The target was an SMI1/KNR4 family protein from Flavobacteriaceae.

Target sequence: MPFPLDMQYIDEAEQELGTRFPASFRNRMAHENGGEVATDDDEWILFPFFDRTDKKRISRTCNHIVLETQKAREWQGFPVEAVAIASNGLGDMLVLLPAEGDNTIWAQQFICGAMKVVKPK

Starting nanobody, numbered sequentially along the chain: QVQLQESGGGLVQAGGSLRLSCAASGITISSANVAWYRQTPGKQRERIAIIYIDGDTDYVDSVKGRFTISRDDAKNTMYLQMNSLIPEDTAVYYCNLLDLTDETVEEFWGRGTQVTVSS

Folding the sequences together gives this model.
């Protein structure tokens, strides 16, 4: 289990994506880089931030948020500037939209502002 | 140029066994995470087994105890031993390689091999 995560790797991902993650998400991922989360309708597996601290972490975090976001942005209808943060194993993704104007509350989970994107056929 | 080629698929009775192979060329599997995925029509690919670069393995619950992933670095080949097959295992099986050389991640896929489990 990759835990904890050095904040420099979150900063690098933000720089590479050109966005900022919500503080609640950053704090959650710093304590546990990945893992399972639940929403009202689904269970999700969080993509990690790419942690290059050692070979074990590189191996465990290679399916990281930046890579998975780049893949998802090739989907038809994937929201512009959205960041993919989790998968549900059915092909859907949980995404965050850029922080500006992001006041949406998604239940009592620590992933505020996340939304489900259904993978197109 | 990197190529991954699966073999060993086919038709098998429920309760039977198959061994899938995936031969890699143009890349060395010992420096990569190696995994098997499967896909049924109209659904996404699902990773069912992985060997991490440090040798640890992980499986989805639906195949634990029935499937075993392994690799032979000398033959540059990975395997999936599938035992106690059930019709729900019917799918196209893909090998997957994530090259972790130089702290960059590059992903490669095989073309897939069909496994059909009859009741």
């Amino acid at each position: 289990m990759p835990f904890p995560l050095d904040m420099q790797y979150i900063d690098e991902a933000e720089q590479e994506l050109g966005t900022r993650f919500p503080a609640s998400f950053r704090n959650r991922m710093a304590h546990e880089n990945g893992g399972e989360v639940a929403t009202d309708d689904d269970e999700w597996i969080l993509f990690p931030f790419f942690d290059r601290t050692d070979k074990k972490r590189i191996s465990r975090t290679c399916n990281h948020i930046v890579l998975e976001t780049q893949k998802a942005r090739e989907w038809q209808g994937f929201p512009v500037e959205a960041v993919a943060i989790a998968s549900n194993g059915l092909g859907d993704m949980l995404v965050l939209l850029p922080a500006e104007g992001d006041n949406t509350i998604w239940a009592q989970q620590f992933i505020c502002g996340a939304m489900k994107v259904v993978k197109p056929k | 140029q990197v190529q991954l080629q699966e073999s060993g698929g086919g038709l098998v009775q429920a309760g039977g066994s198959l061994r899938l192979s995936c031969a890699a060329s143009g890349i060395t599997i010992s420096s990569a995470n190696v995994a098997w995925y499967r896909q049924t029509p109209g659904k996404q690919r699902e990773r069912i087994a992985i060997i991490y670069i440090d040798g640890d393995t992980d499986y989805v619950d639906s195949v634990k105890g029935r499937f075993t992933i392994s690799r032979d670095d000398a033959k540059n080949t990975m395997y999936l031993q599938m035992n106690s097959l059930i019709p729900e295992d019917t799918a196209v099986y893909y090998c997957n390689l994530l090259d972790l050389t130089d702290e960059t991640v590059e992903e490669f896929w095989g073309r897939g091999t069909q496994v059909t489990v009859s009741s």

Every structure and effect described here was computed, not measured.

## Round 1: p.Asn33Leu

Asn33, in the binder's CDR1, hydrogen-bonded to both the side chain and backbone of target Ser59. Scoring p.Asn33Leu suggested poorer binding. The variant could not be placed reliably on the target, perhaps because leucine's side chain cannot form either bond.

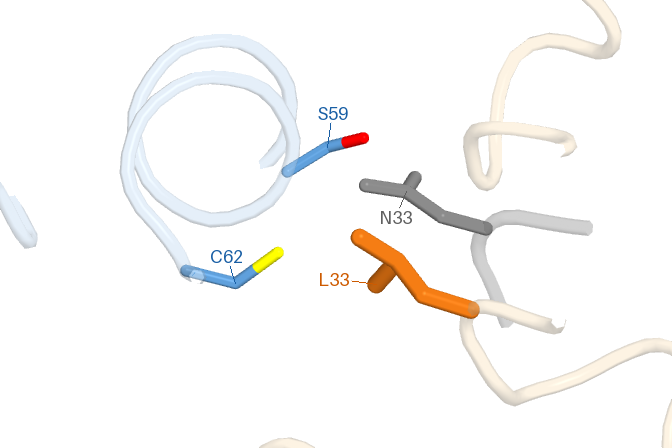
The p.Asn33Leu swap near target Ser59 and Cys62, with the old side chain gray, the new one orange and target residues blue. Here and below, any dashes link polar atoms that lie close in one sampled model; the text goes by what most predictions agree on, which may be fewer bonds.

## Round 2: p.Asp54Tyr

Asp54, in CDR2, formed a salt bridge with target Arg60. The way I read the prediction, p.Asp54Tyr made little difference to binding, and it was not kept. Tyrosine gave up the bridge and lay against target Lys55 and Lys56, which may have been an even trade.

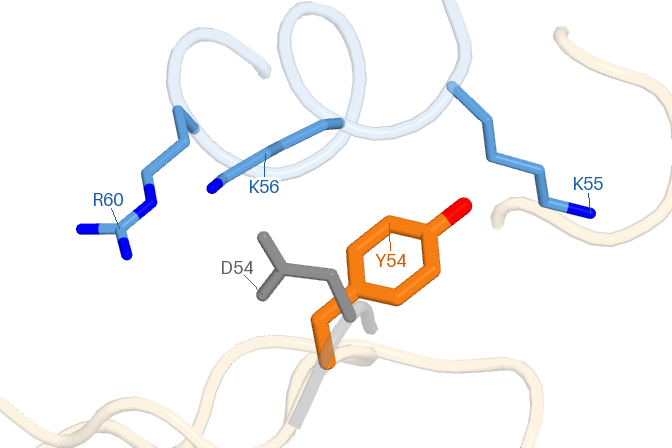
The p.Asp54Tyr swap with target Lys55, Lys56 and Arg60.

## Round 3: p.Ile53Tyr

Ile53, also in CDR2, touched target Ser59 and hydrogen-bonded to it through its own backbone. With p.Ile53Tyr engineered in, the nanobody was predicted to be a far tighter partner, and this became the baseline.

Tyr53 rested against Lys55, Lys56 and Ser59 on a target helix and hydrogen-bonded to the Lys56 backbone. Lysine's long hydrocarbon stem is a good surface for an aromatic ring, so this wider contact probably helped. Elsewhere, the binder's framework Gln44 gained a backbone hydrogen bond with target Gly91, while its Val105 lost contact with target Phe50.

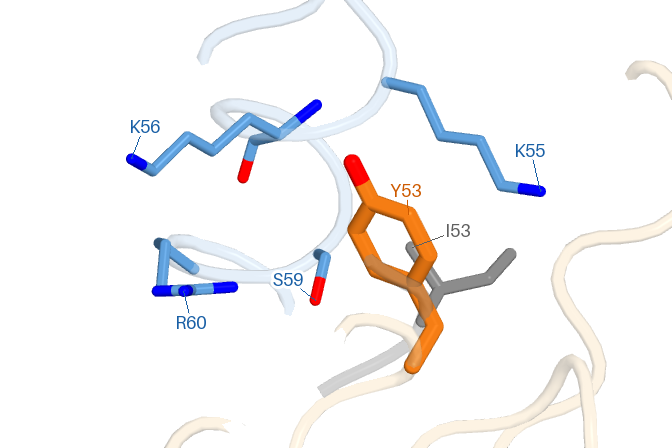
The p.Ile53Tyr swap with target Lys55, Lys56, Ser59 and Arg60.

## Round 4: p.Tyr52Val

The neighboring CDR2 residue, Tyr52, lay against target Ser59 and Arg60. Scoring p.Tyr52Val pointed to weaker binding. Valine touched only Arg60, and binder Asn33 lost one hydrogen bond to Ser59. New framework contacts apparently could not make up for the missing ring.

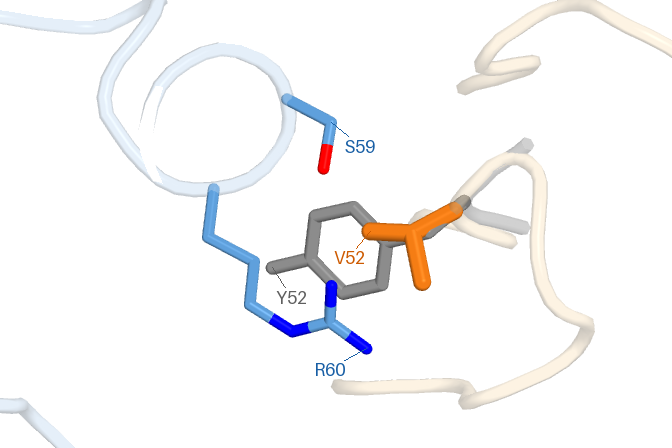
The p.Tyr52Val swap with target Ser59 and Arg60.

## Round 5: p.Leu100Tyr

In the baseline, CDR3 residue Leu100 touched target Ser59. As modelled, p.Leu100Tyr was roughly neutral for binding and was set aside. Tyrosine added contact with target Ile58 and Cys62 and a hydrogen bond to Ser59. Binder Gln44, however, lost its hold on target Gly91 and Met93, possibly cancelling the benefit.

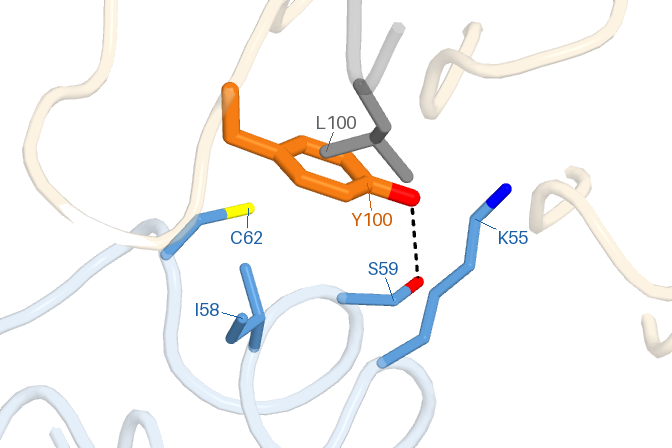
The p.Leu100Tyr swap with target Lys55, Ile58, Ser59 and Cys62.

## Round 6: p.Asn33Thr

Binder Asn33 still made both hydrogen bonds to target Ser59. With p.Asn33Thr, the target was expected to find the nanobody a looser partner. Threonine bonded to the serine's side chain but not its backbone, suggesting that polarity alone could not replace asparagine's two-point grip.

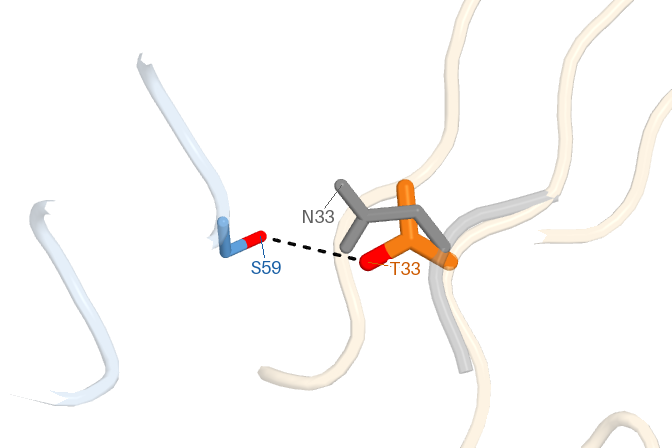
The p.Asn33Thr swap with target Ser59.

## Round 7: p.Tyr53Trp

Binder Tyr53 spanned target Lys55, Lys56 and Ser59. Scoring p.Tyr53Trp suggested much poorer binding. Tryptophan touched Lys55 and hydrogen-bonded to Ser59 but lost Lys56 entirely. Framework contacts went too, including the salt bridge from binder Lys43 to target Asp92, so the bulkier ring may have disturbed how the nanobody sat.

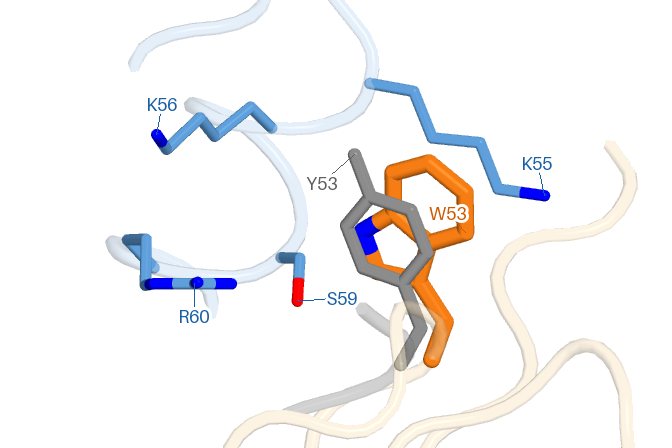
The p.Tyr53Trp swap with target Lys55, Lys56, Ser59 and Arg60.

## Round 8: p.Tyr53Ser

This swap put a small hydroxyl side chain in place of the ring that lay on target Lys55 and Lys56. I read p.Tyr53Ser as a predicted loss for binding. Serine made backbone and side-chain hydrogen bonds to target Ser59, but was probably too short to engage either lysine.

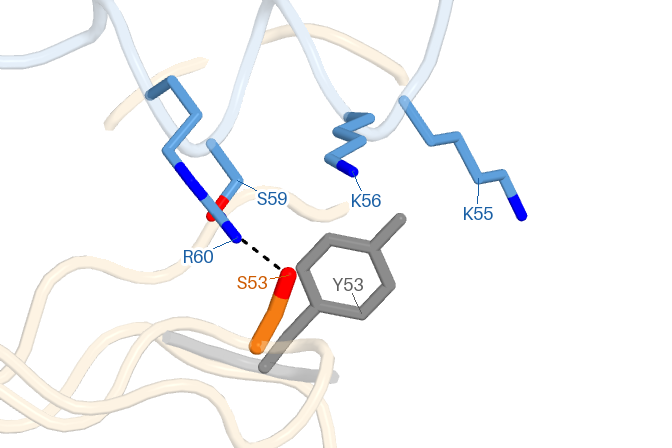
The p.Tyr53Ser swap with target Lys55, Lys56, Ser59 and Arg60.

## Round 9: p.Tyr53Thr

Threonine next replaced binder Tyr53, the residue bonded to the backbone of target Lys56. A nanobody carrying p.Tyr53Thr was predicted to hold the target more loosely. Like serine, threonine bonded to Ser59 and missed both lysines. A hydroxyl seemed insufficient without a ring to carry it outward.

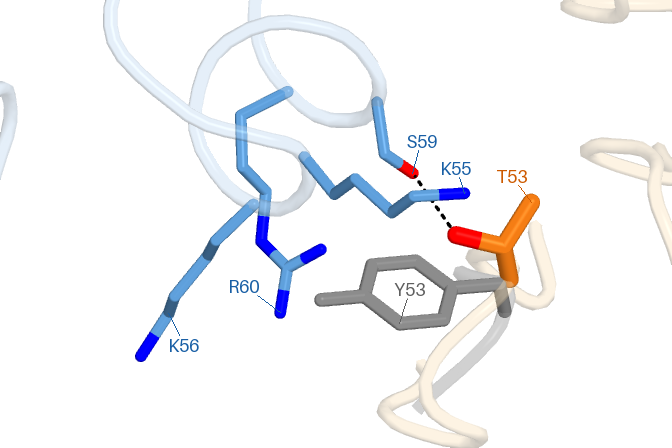
The p.Tyr53Thr swap with target Lys55, Lys56, Ser59 and Arg60.

## Round 10: p.Tyr52Trp

Binder Tyr52 covered target Ser59 and Arg60 with a single ring. Scoring p.Tyr52Trp indicated weaker binding. Tryptophan touched the same two residues, so the contacts did not explain the decline.

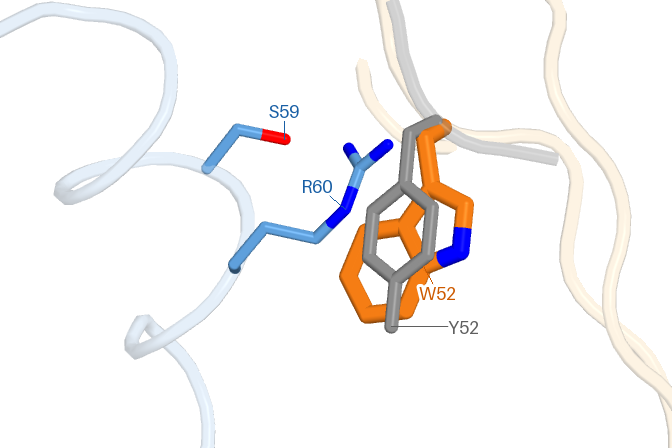
The p.Tyr52Trp swap with target Ser59 and Arg60.

## Round 11: p.Tyr52Ile

Here a branched side chain replaced the binder's ring against target Ser59 and Arg60. To my eye, the prediction made p.Tyr52Ile a large loss for binding. Isoleucine reached only Arg60, and binder Asp54 lost its salt bridge to that arginine, which may have deepened the cost.

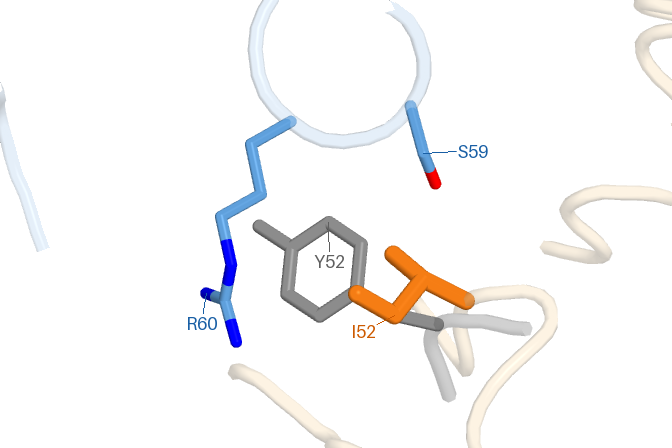
The p.Tyr52Ile swap with target Ser59 and Arg60.

## Round 12: p.Leu100Gln

Binder Leu100 offered target Ser59 a nonpolar contact. Engineering in p.Leu100Gln gave a looser partner in the model. Glutamine left Ser59 for target Ile58 and Cys62, without a hydrogen bond of its own. An amide may suit that greasy patch less well than leucine or tyrosine.

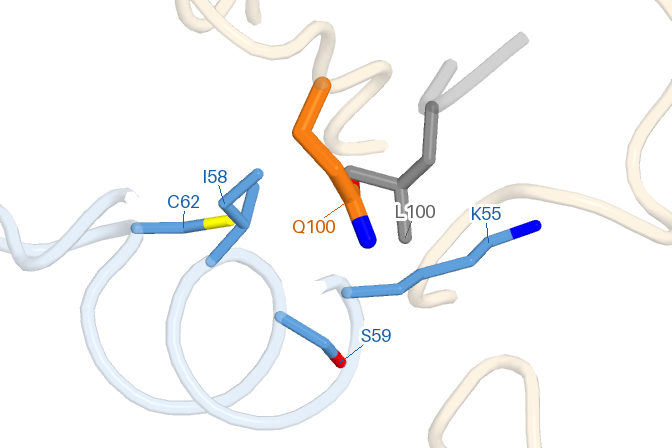
The p.Leu100Gln swap with target Lys55, Ile58, Ser59 and Cys62.

## Round 13: p.Tyr52Ala

This swap cut binder Tyr52, which met target Ser59 and Arg60, down to a methyl group. Scoring p.Tyr52Ala suggested poorer binding. Alanine only grazed Ser59 and no longer reached Arg60, probably leaving the space underfilled.

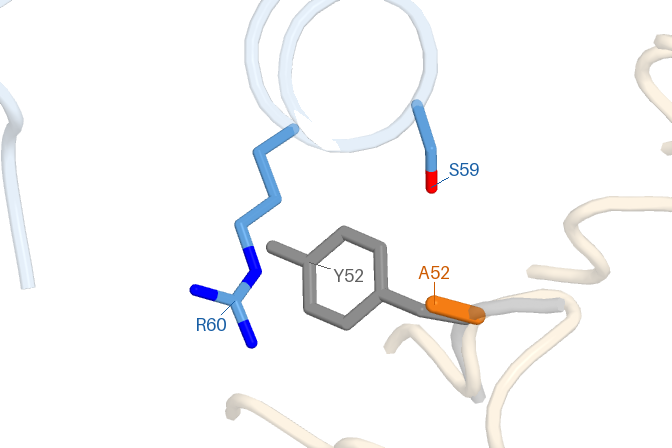
The p.Tyr52Ala swap with target Ser59 and Arg60.

## Round 14: p.Asn33Met

Flexible methionine replaced the binder amide that bonded twice to target Ser59. I took p.Asn33Met to be a large predicted loss for binding. As with leucine, no dependable binding arrangement emerged, consistent with a need for asparagine's hydrogen bonds.

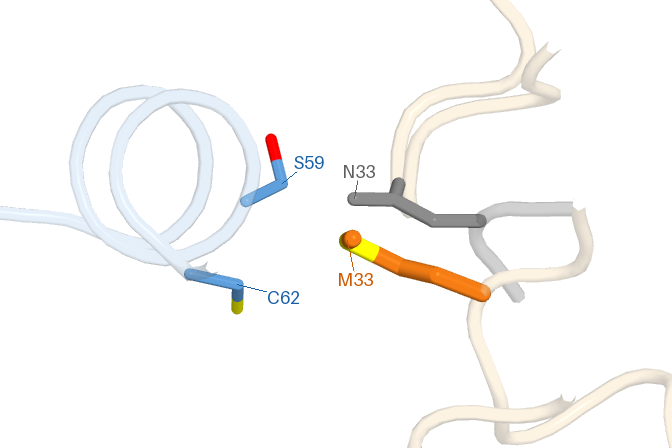
The p.Asn33Met swap near target Ser59 and Cys62.

## Round 15: p.Tyr52Lys

Binder Tyr52 presented an uncharged ring to target Ser59 and Arg60. With p.Tyr52Lys, the nanobody was expected to be a far looser partner. Its position on the target was uncertain, so the cause could only be guessed: lysine removed the ring and may have been repelled by Arg60.

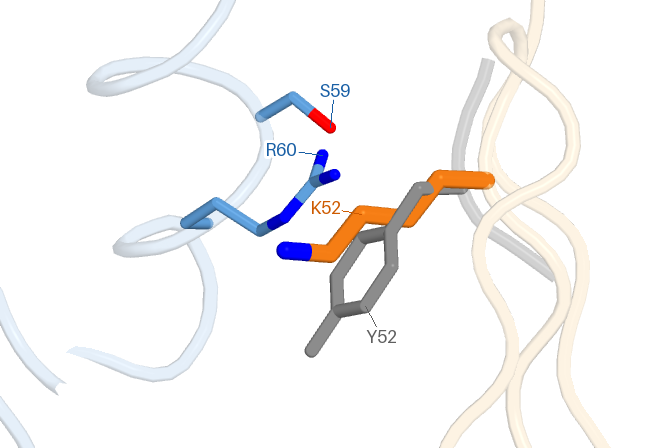
The p.Tyr52Lys variant laid onto the baseline's pose, with target Ser59 and Arg60.

## Round 16: p.Tyr53Val

Valine took the place of binder Tyr53 against target Lys55, Lys56 and Ser59. Scoring p.Tyr53Val pointed to much weaker binding. Valine touched only Lys55, the nanobody shifted on the target, and the framework salt bridge to target Asp92 was lost. Like every other alternative here, it missed Lys56, hinting that this contact set tyrosine apart.

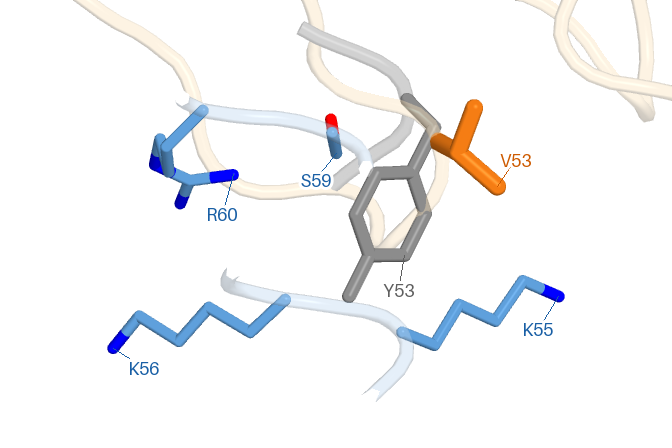
The p.Tyr53Val swap with target Lys55, Lys56, Ser59 and Arg60.

## Round 17: p.Tyr52Leu

Leucine replaced the binder tyrosine lying across target Ser59 and Arg60. As I read the model, p.Tyr52Leu was a loss for binding. Like valine and isoleucine, leucine kept only Arg60. Since tryptophan had also fallen short, the site seemed to prefer tyrosine's particular shape over hydrophobicity or size alone.

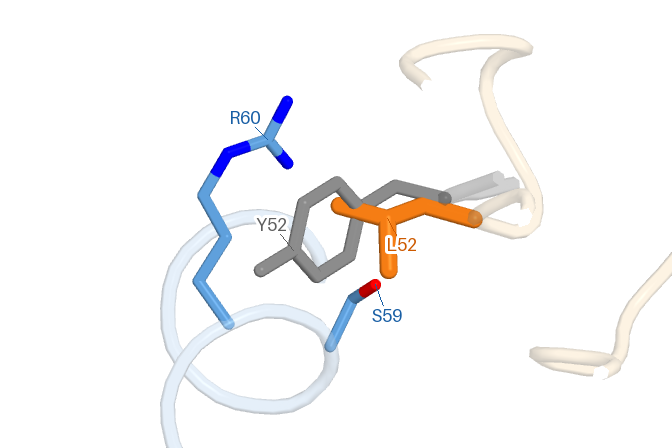
The p.Tyr52Leu swap with target Ser59 and Arg60.

## Round 18: p.Leu98Arg

Leu98, in CDR3, rested on target Cys62. With p.Leu98Arg built in, the nanobody was predicted to be about as tight a partner as before, and the baseline stood. Arginine kept the contact and hydrogen-bonded to the Cys62 backbone, but its positive charge came near target Lys71, perhaps offsetting the new bond.

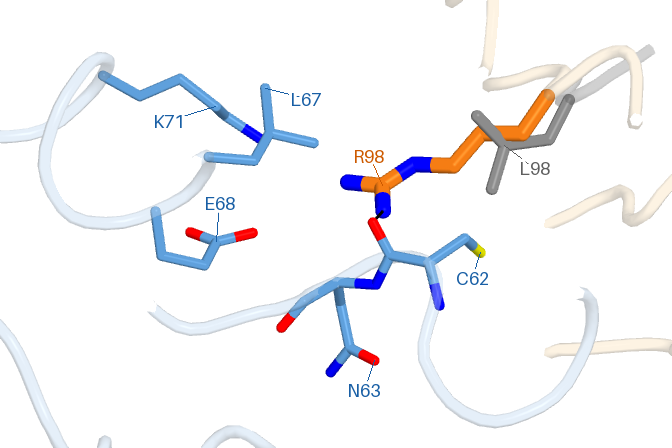
The p.Leu98Arg swap with target Cys62, Asn63, Leu67, Glu68 and Lys71.

## Round 19: p.Leu98His

Histidine then replaced binder Leu98 against target Cys62. Scoring p.Leu98His suggested better binding, and it became the baseline. His98 still touched Cys62, and binder Val105 regained target Phe50. That contact had also returned in several weaker variants, so it did not explain the gain. A compact, mostly uncharged ring may simply have fitted well without repelling Lys71.

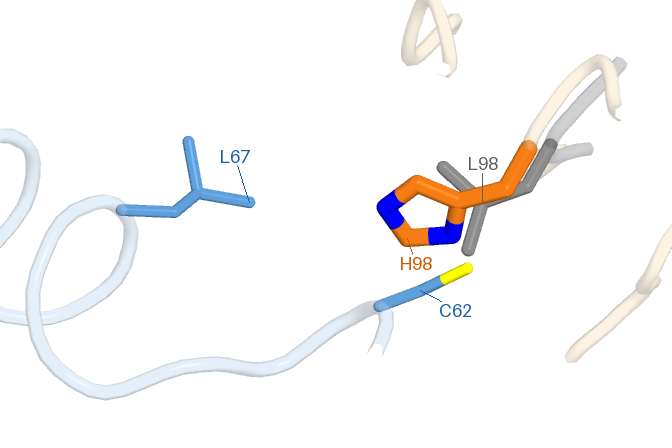
The p.Leu98His swap with target Cys62 and Leu67.

## The final design

The best design was p.Ile53Tyr + p.Leu98His. It was predicted to bind far better than the starting nanobody, with a confidently modelled interface.

Final sequence: QVQLQESGGGLVQAGGSLRLSCAASGITISSANVAWYRQTPGKQRERIAIIYYDGDTDYVDSVKGRFTISRDDAKNTMYLQMNSLIPEDTAVYYCNLHDLTDETVEEFWGRGTQVTVSS

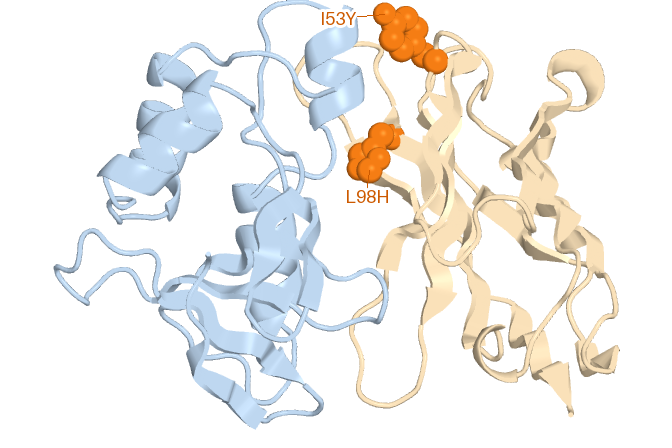
The whole final complex, with the target pale blue, the binder pale orange, and Tyr53 and His98 as orange spheres.

The predictions favored a binder built around the target's helix at Lys55 to Arg60. They preferred the amide of Asn33 bonded twice to Ser59, the ring of Tyr52 across Ser59 and Arg60, and the ring of Tyr53 reaching both lysines. In CDR3, they favored histidine at 98 against target Cys62 and accepted leucine or tyrosine at 100.

Charge pairs surrounded this core: binder Asp54 and Asp56 with target Arg60, binder Glu103 with target Arg52, and binder Glu107 with target Lys71. Binder Val105 covered target Phe50 and Cys62, while framework Lys43, Gln44 and Glu46 held the target around Gly89 to Met93. Of these binder positions, only 54 was varied, and it tolerated tyrosine.

The predictions argued against leucine, methionine or threonine at 33, glutamine at 100, positive charge at 52, and smaller or bulkier replacements for the tyrosines at 52 and 53.